# A nanobody against a DUSAM domain

An isoleucine sits on one of the target's helices, next to a glutamate and about two turns from another pair of acidic residues. A binder approaching it meets greasy and charged surface side by side. The target is a DUSAM domain-containing protein from Cystobacterineae, and the binder is a nanobody, numbered sequentially along its chain rather than by an antibody scheme.

Target sequence: MADELEWEPVRALARRVREGERLTLTAEVREMLERTAPEVGIGKADAAAALATAEKAEALLLECARRIKEGSDRIVDALYRAKRHRKAGDFDSARQEMREVLAIEVVPLYREIAEGQLEDMAEEP

Starting nanobody: QLQLVESGGGLVQAGGSMRLSCAASRNINLLSMGWHRQAPGKQRELVAKIRRRHPTYADSVKGRFTISRDNTKNTVYLQMNSLKVEDTAVYYCAAHHLLTNEEYWGQGTQVTVSS

This is the structural model for those sequences.
């Protein structure tokens, strides 16, 4: 559905570029990058500037894919550590795991997850 | 394996109210959850969904239906007010995992609105 984040096209194209394919800045690729950039915390002006050339668009694509991958790994690892802390009764450390994500995370979805975890844990000792 | 179990359906008169529940077999903090319905002879359609605290509704139910979630009970609710005969359908709970994009569906619960 249109309300869900559709990042597989970005991942797939970035993989092809990493494997040596030159990026062709088609209308489809431009539209994909324009949609994805704000979803990974890249401002509209920065995205528009990057779409001025195929070379800059390629860098934008790779940065989007990097943020998606690194943010996913970061939040998954933090959720795991927070869960272990909570099971051990160390609720302060569990909350701190989420705060550390928020200190560096720029991707809105991953920030929303961390913020939600903190809200859910606010009612714990 | 995530499992979704709907409850709360049944028969109700037009103008009445009904609350559906969808219990998940595990924590729902990382799920976008919602309700779809399928009336006889029609395609399944989205009714409402909620991602964290962000509800979305089909136009046909806005103002009449309210979706909510209780993370401590791993349950999502659909409060249906001012029910109409055209709301008669099988209502399916559905979930979408925010990180893996996996989809999960319940078995459905019948809602029948009589005039």
């Amino acid at each position: 559905m249109a309300d869900e984040l559709e990042w597989e096209p970005v991942r797939a194209l970035a993989r092809r570029v990493r494997e040596g394919e030159r990026l062709t800045l088609t209308a489809e690729v431009r539209e994909m990058l324009e949609r994805t950039a704000p979803e990974v915390g890249i401002g509209k002006a920065d995205a528009a500037a990057a779409l001025a050339t195929a070379e800059k668009a390629e860098a934008l694509l790779l940065e989007c894919a990097r943020r998606i991958k690194e943010g996913s790994d970061r939040i998954v690892d933090a959720l795991y550590r927070a869960k272990r802390h909570r099971k051990a009764g160390d609720f302060d450390s569990a909350r701190q795991e989420m705060r550390e994500v928020l200190a560096i995370e720029v991707v809105p979805l991953y920030r929303e997850i961390a913020e939600g975890q903190l809200e859910d844990m606010a009612e714990e000792p | 394996q995530l499992q979704l179990v709907e409850s709360g359906g049944g028969l109700v008169q037009a103008g009445g109210s009904m609350r559906l529940s969808c219990a998940a077999s595990r924590n729902i903090n990382l799920l976008s959850m919602g309700w779809h319905r399928q009336a006889p002879g029609k395609q399944r359609e989205l009714v409402a969904k909620i991602r964290r605290r962000h509800p979305t509704y089909a136009d046909s139910v806005k103002g009449r239906f309210t979706i909510s979630r209780d993370n401590t009970k791993n349950t999502v609710y659909l409060q249906m007010n001012s029910l109409k005969v055209e709301d008669t359908a099988v209502y399916y709970c559905a979930a979408h995992h925010l990180l893996t994009n996996e989809e999960y569906w319940g078995q459905g619960t019948q809602v029948t609105v009589s005039s």

That isoleucine is the target's I113, and its acidic neighbors are E112, E119 and D120. Each round mutates the parent, meaning the best design so far, and is judged against it. All structures and effects described here are predictions from a structural model, plausible but untested by experiment.

## CDR2 and the acidic helix

Round 1 makes R52V and H54K in CDR2, and the pair is predicted to strengthen binding. R52 had formed a salt bridge with the target's D120 and a hydrogen bond to its G116 backbone. Valine gives these up and rests against E112 and I113, while K54 only grazes E112, which histidine had hydrogen-bonded. Nonpolar contact at I113 may outweigh the lost polar bonds, but neither mutation is tested alone. Both carry forward.

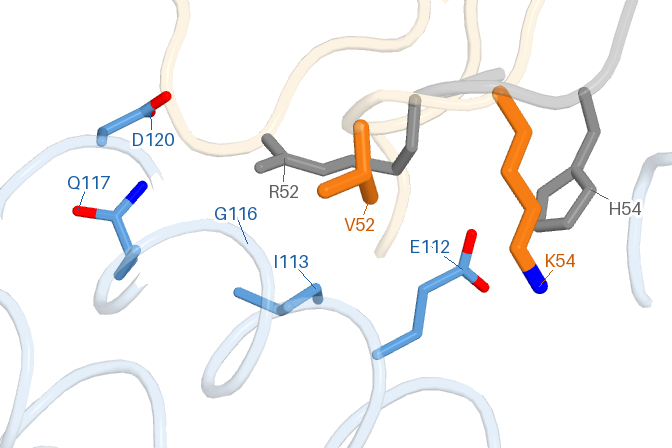
R52V and H54K, with old side chains in gray, new ones in orange, and target residues E112, I113, G116, Q117 and D120 in blue. In every panel, a dashed line is a polar contact in that particular model; the text follows the consensus of the predictions, so the two can differ.

## CDR1, CDR3 and the surface around I113

Round 2 combines N29Y in CDR1 with L99Y in CDR3 and ranks worse, so the parent stays. Y29 moves from the target's Q117 to L79, and Y99 leaves the target's Y110 for W7, R11, I68 and S72. The whole nanobody shifts, and its L30 loses touch with target L79 and I113. The larger rings may gain their contacts at the expense of the overall fit.

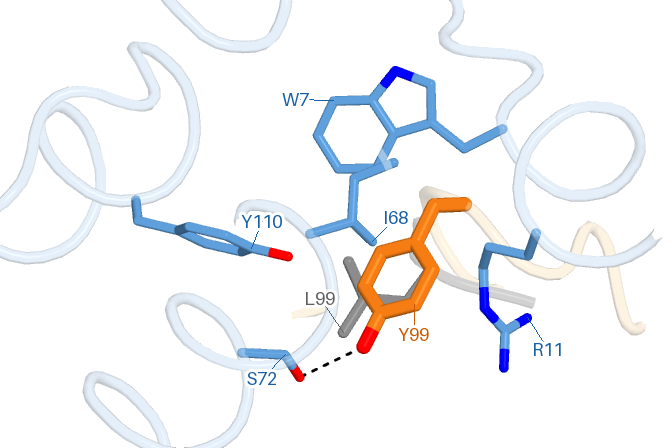
L99Y near target W7, R11, I68, S72 and Y110, with the old binder superimposed on the new pose.

In round 3, N29D alone is predicted to strengthen binding greatly, and it joins the parent. Asparagine had rested on the target's Q117, whereas aspartate, similar in shape but negatively charged, only brushes it here. The contacts do not explain so large a gain.

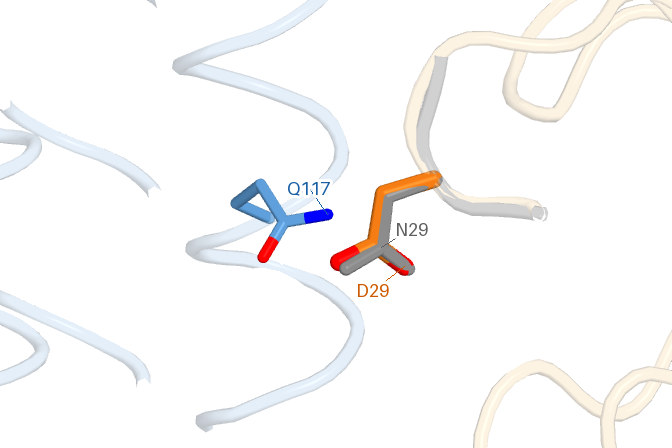
N29D beside target Q117.

Round 4 tries L30Q in CDR1, which is computed to be strongly unfavorable and is dropped. Leucine spans the target's L79 and I113, but glutamine keeps only L79, and the binder's R53 also loses its salt bridge to target D120. A polar amide is probably a poor partner for two hydrocarbon side chains.

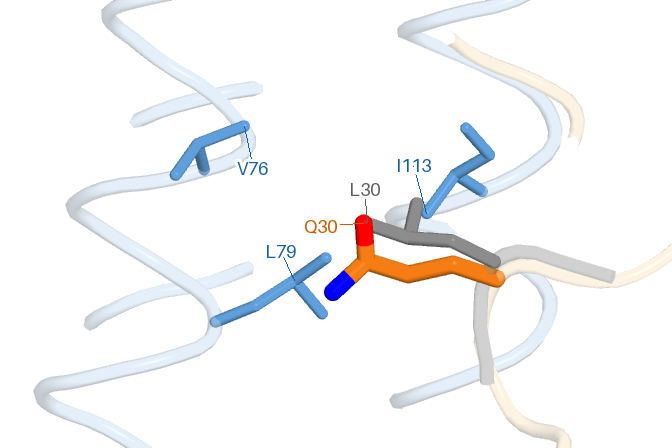
L30Q with target V76, L79 and I113.

Round 5 introduces H96R and L98K in CDR3, and the variant is expected to be a much weaker binder. R96 still lies against the target's E4 but lacks histidine's hydrogen bond to it. K98 touches target I113 as leucine did, bringing a charge to a nonpolar surface. Either change could be costly, and neither is kept.

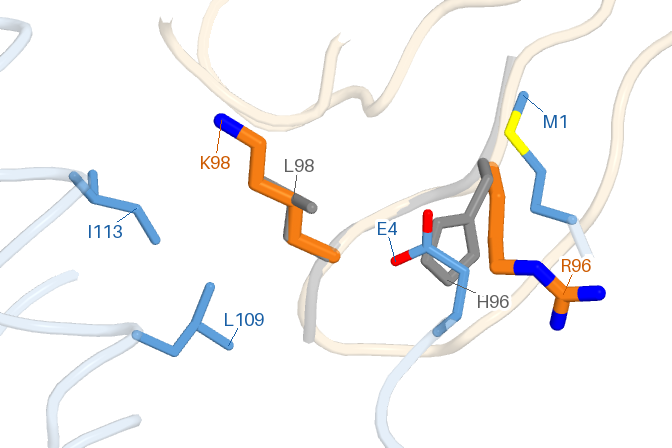
H96R and L98K with target M1, E4, L109 and I113.

## The acidic helix and the target's N-terminus

For round 6, S32M in CDR1 with R53K in CDR2, the predicted effect is positive. M32 just reaches the target's E4, where serine had no lasting contact. K53 keeps arginine's packing against target G116 and E119 and its salt bridge to D120, but not the bridge to E119. These contacts offer no clear reason for the gain. Both mutations enter the parent.

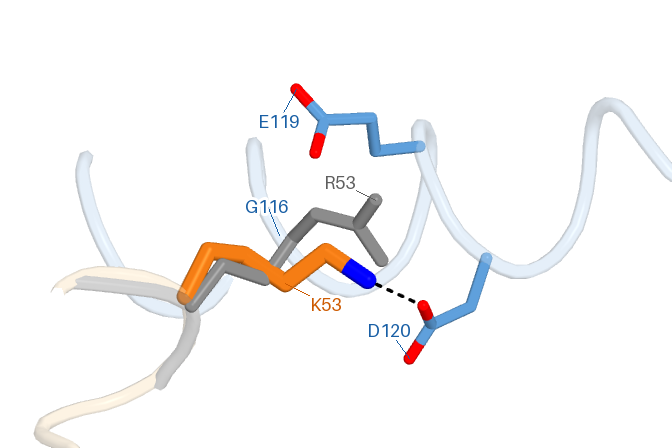
R53K with target G116, E119 and D120.

Round 7 makes V52T, which is predicted to weaken binding, so valine stays. Threonine has nearly the same shape, touches the same target residues, E112 and I113, and even adds a hydrogen bond to E112. That bond may not repay the cost of stripping water from a hydroxyl near I113.

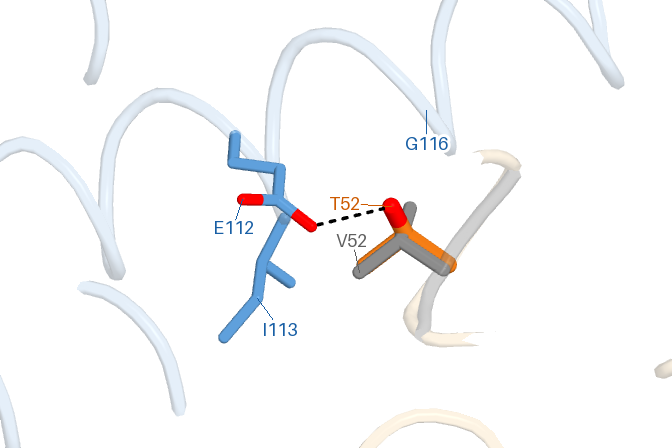
V52T with target E112, I113 and G116.

Round 8, H96L, ranks level with the parent and is not adopted. In this parent H96 has no persistent target contact. Leucine reaches the target's M1 and E4, and the binder's M32 settles against E4 too. Extra packing on this terminal loop seems to be worth little, perhaps because chain ends tend to be mobile.

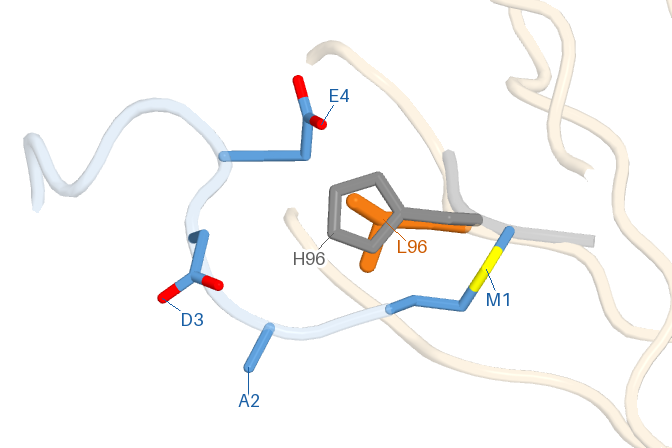
H96L with target M1, A2, D3 and E4.

## The loops flanking I113

Round 9 pairs L30W with L99D, and the predicted effect is strongly negative. Like glutamine before it, tryptophan at position 30 holds the target's L79 but loses I113. D99 keeps the backbone hydrogen bond to target R11 and touches W7, but replaces packing on Y110 with a hydrogen bond. A new salt bridge from binder D29 to target K83 is not enough to compensate. Lost nonpolar contact at either site could be responsible, and both leucines stay.

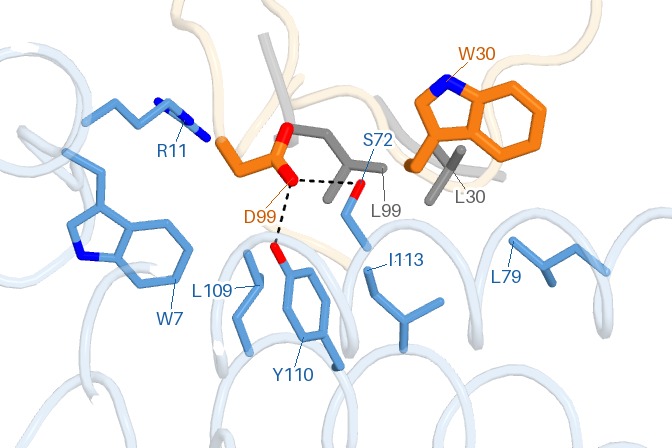
L30W and L99D with target W7, R11, L79, Y110 and I113.

In round 10, M33L in CDR1 is computed to be roughly neutral, and the parent is unchanged. Neither side chain makes lasting contact with the target, which fits an uneventful swap between similar nonpolar residues.

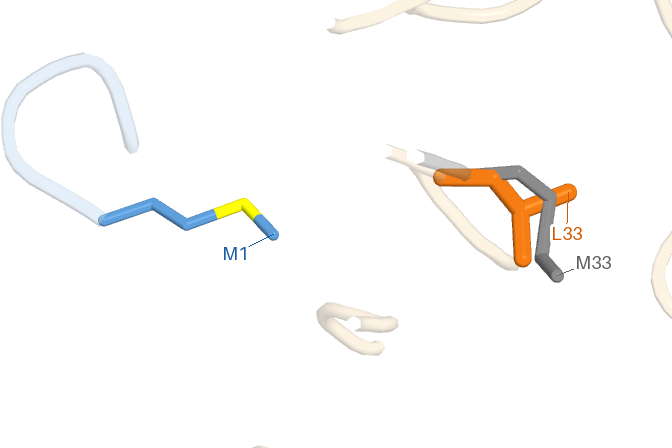
M33L with target M1.

Round 11 makes V52F, which ranks far worse and is discarded. The ring keeps valine's contacts with target E112 and I113 and adds G116. Next door, the binder's K53 leaves target E119 and D120 for E123, while its L98 loses target L109. The extra bulk probably displaces other contacts. Together with the threonine result, this suggests that position 52 suits a side chain both compact and nonpolar.

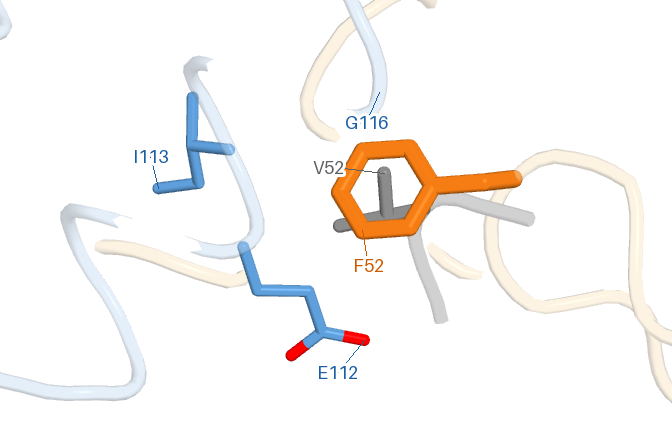
V52F with target E112, I113 and G116.

With H96I and L98V, round 12 is expected to give a much weaker binder, and neither mutation is retained. I96 touches the target's M1 and E4, much as leucine did to no effect. V98 keeps target L109 but no longer reaches I113. Suspicion therefore falls on the shortened side chain at 98, although the pair does not isolate it.

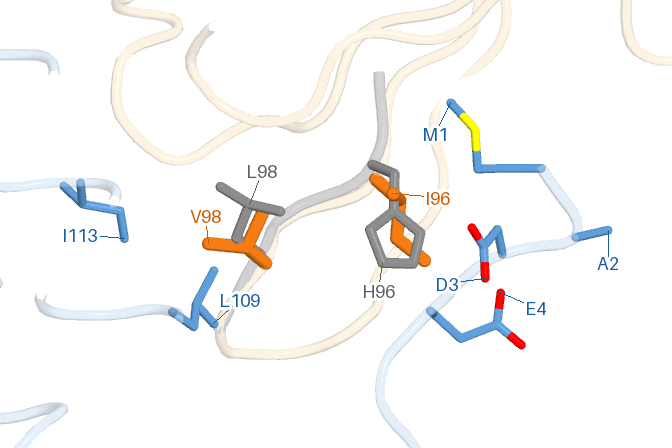
H96I and L98V with target M1, E4, L109 and I113.

Round 13 combines V52T with H96S and is computed to be unfavorable, leaving the parent in place. T52 again hydrogen-bonds to the target's E112, and S96 picks up a contact with target M1. The outcome resembles that of V52T alone, so serine offers no evident rescue.

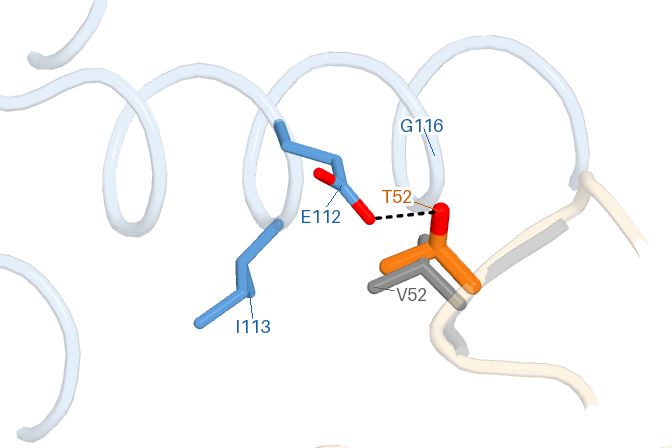
V52T beside target E112, I113 and G116.

## From the N-terminal loop to L109, Y110 and E112

Round 14 places N101R and E103Y in CDR3, and together they are predicted to weaken binding. R101 preserves asparagine's hydrogen bond to the target's L5 backbone and adds salt bridges to E4 and E6. Y103 hydrogen-bonds to target E4, where glutamate had no stable contact. The added bonds do not explain the loss, though exposed polar pairs often gain little in competition with water. The pair is dropped.

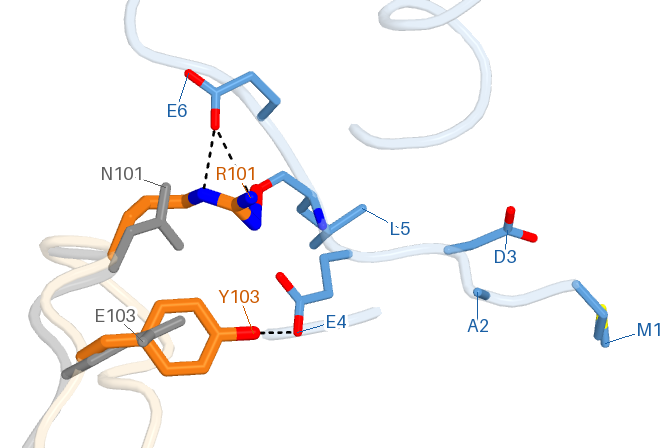
N101R and E103Y with target residues M1 through E6.

Round 15, G34V in CDR1 with R51L in CDR2, ranks far worse and is also set aside. R51 had formed a salt bridge with the target's E112, whereas leucine only skims L109 and E112. Position 34 has no lasting target contact before or after, but valine in place of glycine could crowd the nanobody's own fold. Either effect may contribute.

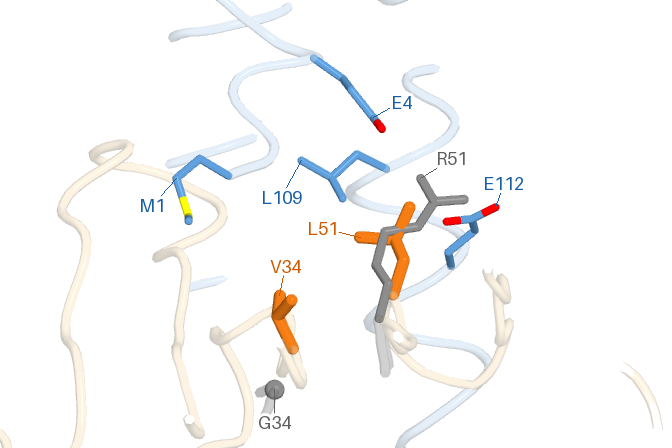
G34V and R51L with target M1, E4, L109 and E112.

Round 16 makes L98Y and L99I, and the predicted effect is negative, so the parent stands. Y98 keeps contact with the target's L109 and I113. I99 turns toward target S72, giving up Y110 and the backbone hydrogen bond to R11. Elsewhere, binder L30 loses target I113, and binder N101 loses its bond to target L5. Side-chain shape appears to matter here as well as greasiness.

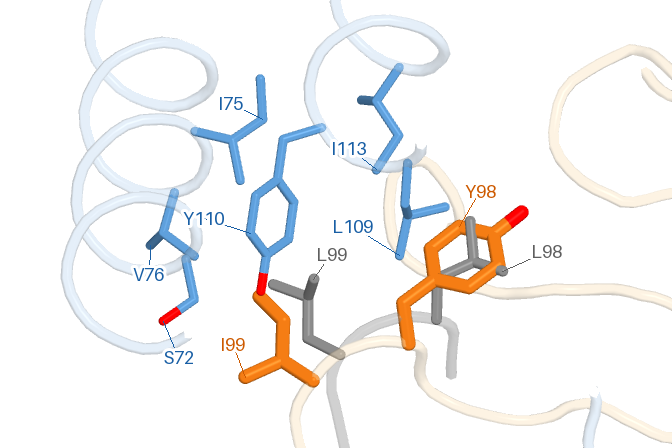
L98Y and L99I with target S72, L109, Y110 and I113.

## The assembled interface

The best design overall is the parent established in round 6. It carries N29D, S32M, R52V, R53K and H54K, has a confidently modelled interface, and is expected to be a much stronger binder than the start.

Final nanobody: QLQLVESGGGLVQAGGSMRLSCAASRNIDLLMMGWHRQAPGKQRELVAKIRVKKPTYADSVKGRFTISRDNTKNTVYLQMNSLKVEDTAVYYCAAHHLLTNEEYWGQGTQVTVSS

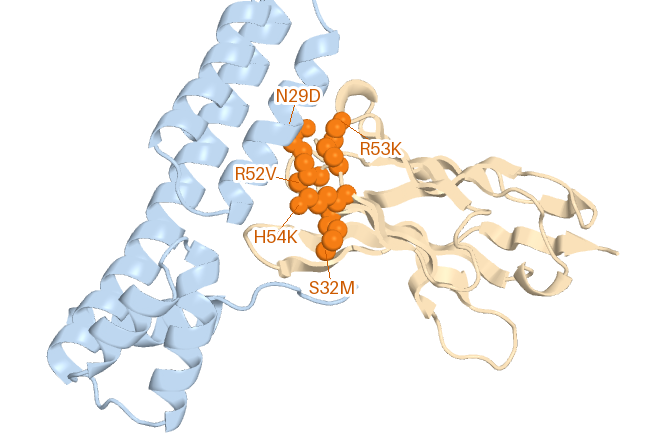
The final complex, with the target in pale blue, the binder in pale orange, and side chains that differ from the start as orange spheres.

The predictions favor a binder that surrounds the target's I113 with aliphatic side chains. Leucine at 30 also covers target L79, valine at 52 also lies against target E112, and leucine at 98 also covers target L109. Leucine at 99 extends this surface to the target's Y110 while its backbone bonds to R11.

Around that center, the favored residues are polar. Aspartate at 29, the clearest single gain, hydrogen-bonds to target Q117 in the final model. The binder's R51 and K53 form salt bridges with target E112 and D120 respectively, its K54 rests on E112, and its N101 holds the target's L5 backbone.

The predictions disfavor a polar side chain at 30 and a polar or bulky one at 52. Less certainly, because those mutations came in pairs, they also disfavor replacing the binder's R51, L98 or L99. Added contacts with the target's N-terminus bring no clear predicted benefit, so the fit around I113 should come first.